User: The target is a VapC45 PIN-like domain-containing protein from Pseudomonadota: MKAQIDENLPPALARAIDAIAGTDEHEVFHVREFVMPGTTDLELFDAATQRGIRVHVTQDHHHRKPAEREAIARLGLTVFVLAKGWSTFNHYERAARLLEWWPKMMQQAELVQPGAMFRVPHARASGGRLTQIKVSR

The starting antibody Fv is: VH: QVQLQQWGAGLLKPSETLSLTCAVYGGFGKLYSWSWIRQPPGKGLEWIGEISPDGSTNYNPSLKSRVTMSVDTSKNQFSLKVSSVTAADTAVYFCARQMMGLKPLDVWGKGTTVTVSS VL: QSVLTQPPSASGTPGQRVSISCSGSSSNIGSSDVWWYQQLPGTAPKLLIFNNEFRPSGVPDRFSGSKSGTSASLAISGLRSEDEADYYCAAYDKSLKAVVFGTGTKVTVL

Where is the site?

Reply: It spans the target's helical stretch from Trp102 to Leu111, the loop after it, and residues around His26, Phe118 and Arg129. All structures and changes in binding here are computed, not measured. Numbering is sequential along each chain. Antibody residues carry VH or VL, and the others belong to the target.

User: What do VH K30R and VH M99A do in the first trial?

Reply: VH Lys30 grazes Thr23 and Asp24, while VH Met99 in CDR-H3 rests against Gln107. Computed binding goes down, so the start remains the current lead. No reliable pose emerges. Alanine may be too short to reach Gln107, but either edit could be responsible.

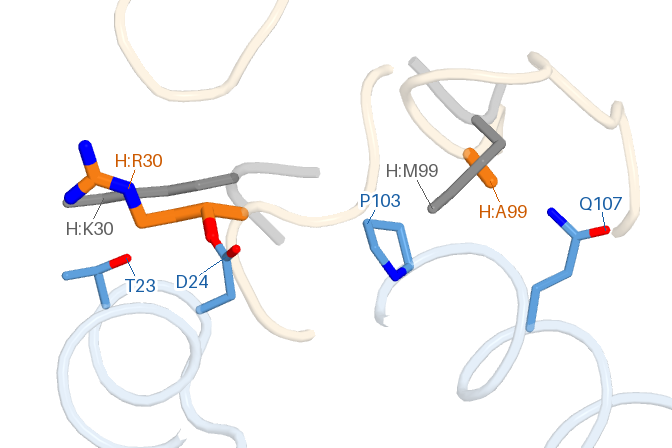
VH K30R and VH M99A near Thr23, Asp24 and Gln107, with old side chains gray, new ones orange and target residues blue. Each close-up shows one of several predicted models, with close polar atoms joined by dashes; a bond that most other predictions lack is treated as absent in the text.

User: And VH R97L with VL S31A?

Reply: VH Arg97 forms a salt bridge with Glu110; VL Ser31 has no consistent contact. Predicted binding is weaker. The pose is uncertain, but leucine cannot pair with a negative charge, which is the likely cost.

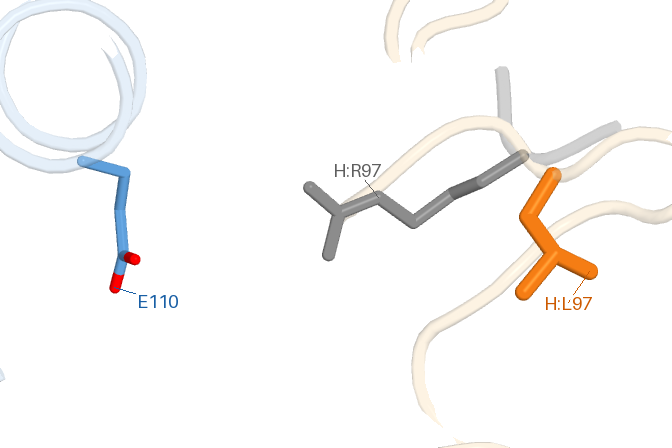
VH R97L beside target Glu110.

User: What about VH Q98S and VH M99H?

Reply: Both lie in CDR-H3, where VH Gln98 makes no lasting contact and VH Met99 meets Gln107. Computed binding goes up, and this becomes the current lead. VH His99 keeps the Gln107 contact and hydrogen-bonds to Glu110, while VH Ser98 stays unengaged. Elsewhere, VH Leu102 gains Pro103 and VL Asn51 hydrogen-bonds to Gln107. A ring that can both pack and donate a hydrogen bond plausibly suits this polar patch, though neither edit is tested alone.

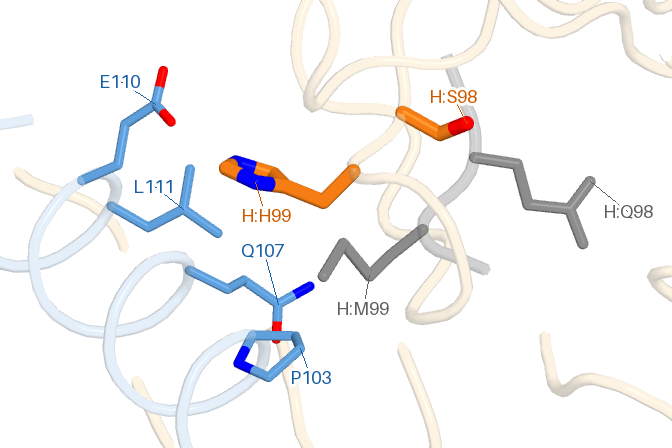
VH M99H and VH Q98S with target Pro103, Gln107, Glu110 and Leu111.

User: How do VH Y32W, VH M100G and VL F54P fare?

Reply: VH Tyr32 in CDR-H1 lies against Glu110 and hydrogen-bonds to it. VH Met100 has no regular partner, and VL Phe54 in CDR-L2 sits on Gln108 and Phe118. The combination is computed to be highly unfavorable, with no dependable pose. Losing the tyrosine hydroxyl and the phenyl ring may weaken two separate contact areas.

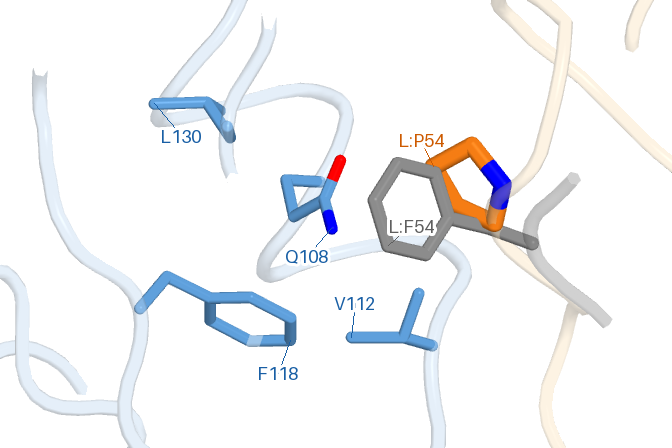
VL F54P among target Gln108, Val112, Phe118 and Leu130.

User: What happens with VL F50L and VL E53D?

Reply: The framework residue VL Phe50 covers Gln108, Leu111 and Val112, and VL Glu53 forms a salt bridge with Arg129. The variant is a much poorer predicted binder and cannot be placed confidently. Both edits keep the general chemistry but shrink the side chain, so reach may matter.

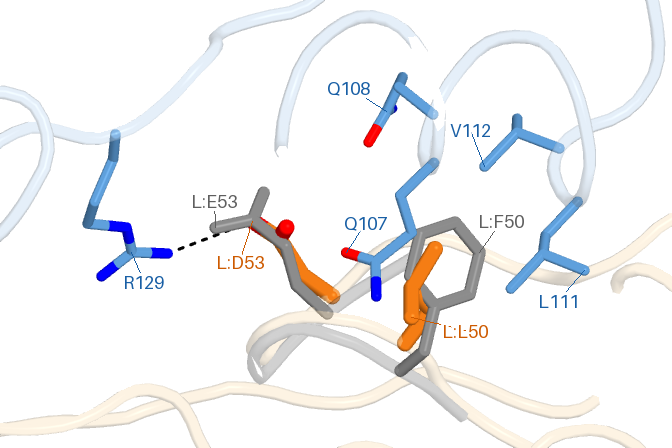
VL F50L and VL E53D with target Gln108, Leu111, Val112 and Arg129.

User: And VH K30Q, VL D33I and VL F54I?

Reply: VH Lys30 brushes Thr23 and Asp24, VL Asp33 in CDR-L1 forms a salt bridge with Lys104, and VL Phe54 contacts Gln108 and Phe118. Computed binding goes down sharply. Without a trustworthy pose the cause is unclear, though isoleucine supplies neither a negative charge nor a flat aromatic face.

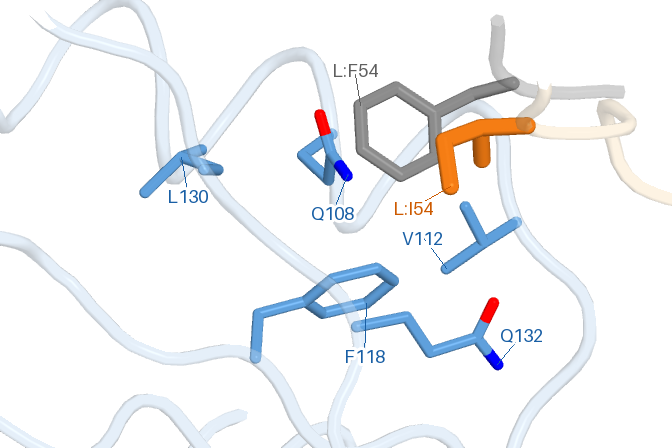
VL F54I near target Gln108, Val112, Phe118 and Leu130.

User: What of VH L31G with VL D33E?

Reply: In the current lead, VH Leu31 leans on Asp24 and His26, and VL Asp33 pairs with Lys104. Predicted binding is about the same, and the edits are not kept. VH Gly31 only skims Asp24, VL Glu33 preserves the salt bridge, and VL Phe54 picks up Leu130. The leucine may contribute little, or its loss may be offset.

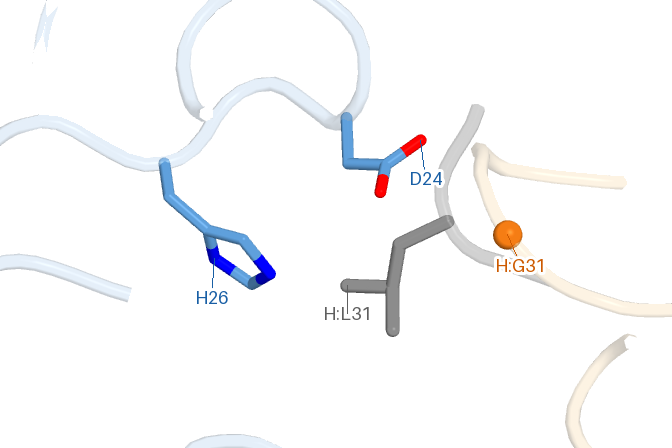
VH L31G beside target Asp24 and His26.

User: How about VH Y32G and VH L102K?

Reply: VH Tyr32 hydrogen-bonds to Glu110, and VH Leu102 in CDR-H3 nestles against Pro103 and Gln107. This variant is expected to be a far weaker binder. Its pose is unresolved, but glycine removes the hydrogen-bonding side chain, and the new lysine could be repelled by target Lys104.

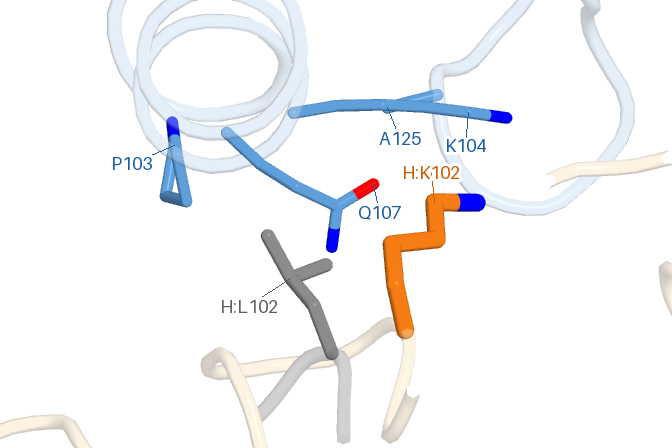
VH L102K near target Pro103, Lys104 and Gln107.

User: What follows from VH Y32R, VH K103Y and VL F50K?

Reply: VH Tyr32 engages Glu110, VH Lys103 just reaches Gln107, and VL Phe50 lies over Gln108, Leu111 and Val112. Predicted binding is much weaker, and no convincing pose appears. A charge against the hydrophobic Leu111 and Val112 is one plausible penalty.

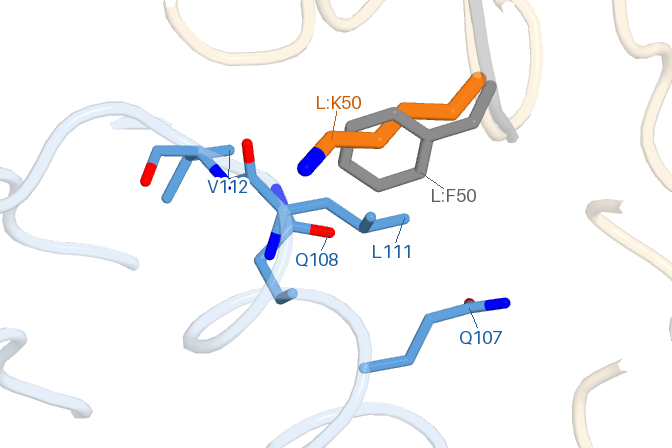
VL F50K laid onto the earlier design's pose, with target Gln108, Leu111 and Val112.

User: And VH L31Y, VL D33Y and VL F50M?

Reply: VH Leu31 touches Asp24 and His26, VL Asp33 bridges to Lys104, and VL Phe50 covers the Leu111 patch. Together the edits are computed to be strongly unfavorable. The new contacts are uncertain; the lost charge pair, the lost ring or crowding near His26 could each contribute.

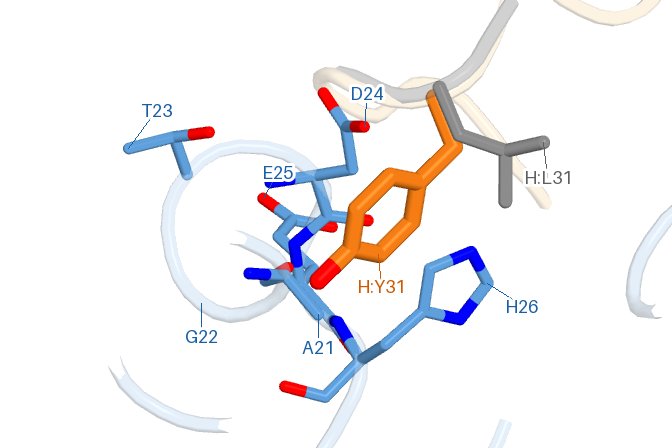
VH L31Y laid onto the earlier design's pose, beside target Ala21 through His26.

User: What do VH M100A and VH P104N do?

Reply: In CDR-H3, VH Met100 has no steady partner, while VH Pro104 rests on Gln107 and Leu111. Predicted binding is much stronger, making this the current lead. VH Asn104 hydrogen-bonds to Gln107, VH Ala100 grazes Pro103, and VH His99 gains Met106. VH Leu31 loses its packing against Asp24, and VH Asp106 no longer sits near the like-charged Glu110. Amide pairing and reduced repulsion may explain the gain, which belongs to the two edits together.

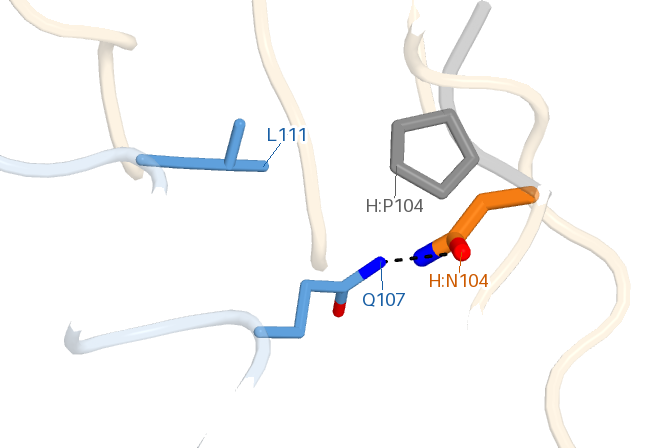
VH P104N beside target Gln107 and Leu111.

User: How does VH Y32T with VL F54M compare?

Reply: VH Tyr32 now hydrogen-bonds to both His26 and Glu110, and VL Phe54 still meets Gln108 and Phe118. Computed binding goes down steeply. VH Thr32 merely brushes Asp24, and VL Met54 makes only glancing contact with Gln108 and Leu130. VH Leu31 shifts from His26 to Thr23 and Asp24, and VH Asp106 is again near Glu110. Neither replacement seems to fill the space of the ring it replaces.

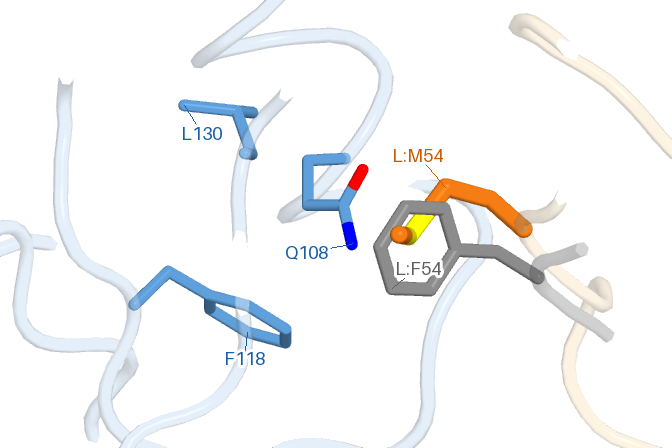
VL F54M with target Gln108, Phe118 and Leu130.

User: What about VH W34Y, VH D106P and VL N52Q?

Reply: VH Trp34 has no consistent target contact, VH Asp106 lies against Leu111, and VL Asn52 skims Arg129. The result is a better predicted binder and becomes the current lead. The new residues keep the same contact pattern, and VL Asn51 loses its hydrogen bond to Gln107, so contacts do not explain the gain. Proline may suit Leu111 while removing a negative charge from the region of Glu110.

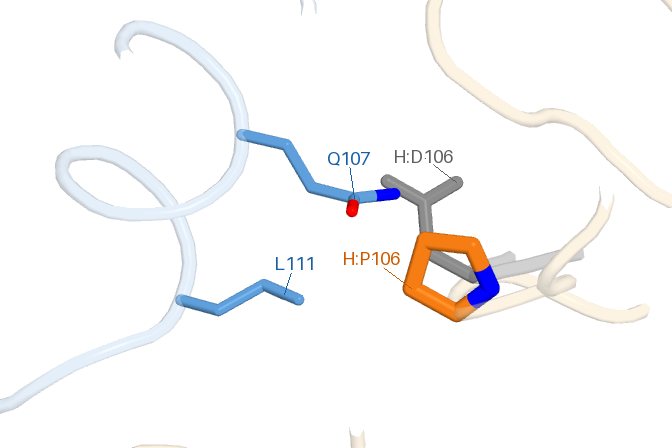
VH D106P beside target Gln107 and Leu111.

User: And VL F50N with VL F54T?

Reply: Between them, these rings cover Gln108, Leu111, Val112 and Phe118. The variant is expected to be a much weaker binder. VL Asn50 retains only Leu111, VL Thr54 hardly reaches Gln108 and Val112, and VH Pro106 loses Leu111. New contacts from VH Ser98 to Gln107, VL Leu47 to Leu111 and VL Asn51 to Lys104 apparently cannot replace the broad aromatic packing.

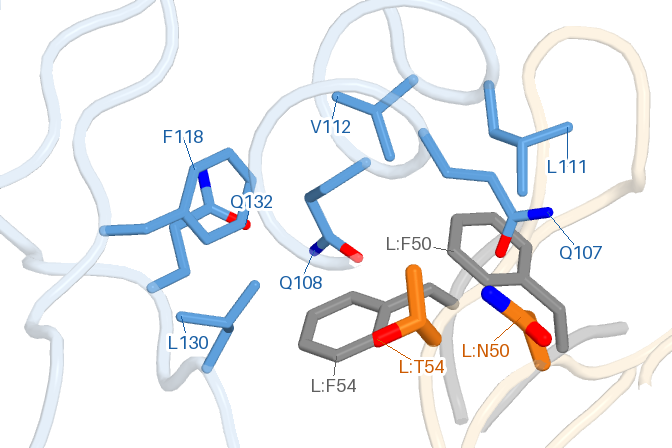
VL F50N and VL F54T with target Gln108, Leu111, Val112 and Phe118.

User: Which design ranks highest overall?

Reply: The one carrying VH W34Y, Q98S, M99H, M100A, P104N and D106P, plus VL N52Q. Its predicted binding is far stronger than the start's, and its interface is modelled with confidence.

Its sequence is: VH: QVQLQQWGAGLLKPSETLSLTCAVYGGFGKLYSYSWIRQPPGKGLEWIGEISPDGSTNYNPSLKSRVTMSVDTSKNQFSLKVSSVTAADTAVYFCARSHAGLKNLPVWGKGTTVTVSS VL: QSVLTQPPSASGTPGQRVSISCSGSSSNIGSSDVWWYQQLPGTAPKLLIFNQEFRPSGVPDRFSGSKSGTSASLAISGLRSEDEADYYCAAYDKSLKAVVFGTGTKVTVL

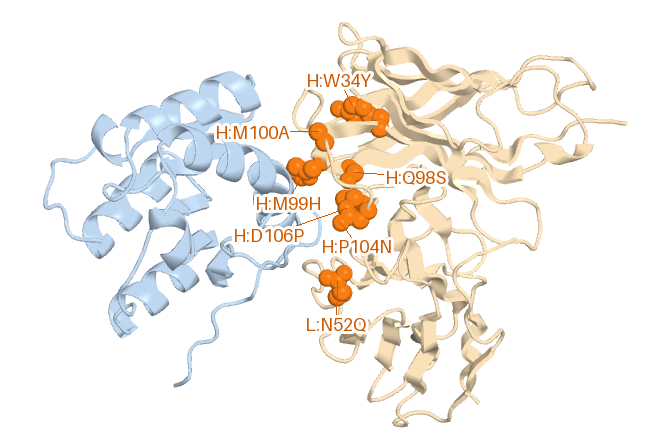
The whole final complex, with the target pale blue, the binder pale orange and side chains that differ from the start as orange spheres.

User: What does this target want from a binder?

Reply: The predictions favor polar partners along the helix: VH Tyr32, VH Arg97 and VH His99 around Glu110, an amide at VH 104 for Gln107, and an acid at VL 33 for Lys104, where aspartate or glutamate appears to serve. They also favor nonpolar cover, with VL Phe50 over Leu111 and Val112, VL Phe54 on Gln108 and Phe118, VH Leu102 on Pro103, and VH Pro106 against Leu111.

Because the edits come in groups, each preference is an inference. The predictions argue against removing the charges facing Glu110 and Lys104, placing lysine at the packing positions VH 102 and VL 50, and, most consistently, replacing VH Tyr32, VL Phe50 or VL Phe54.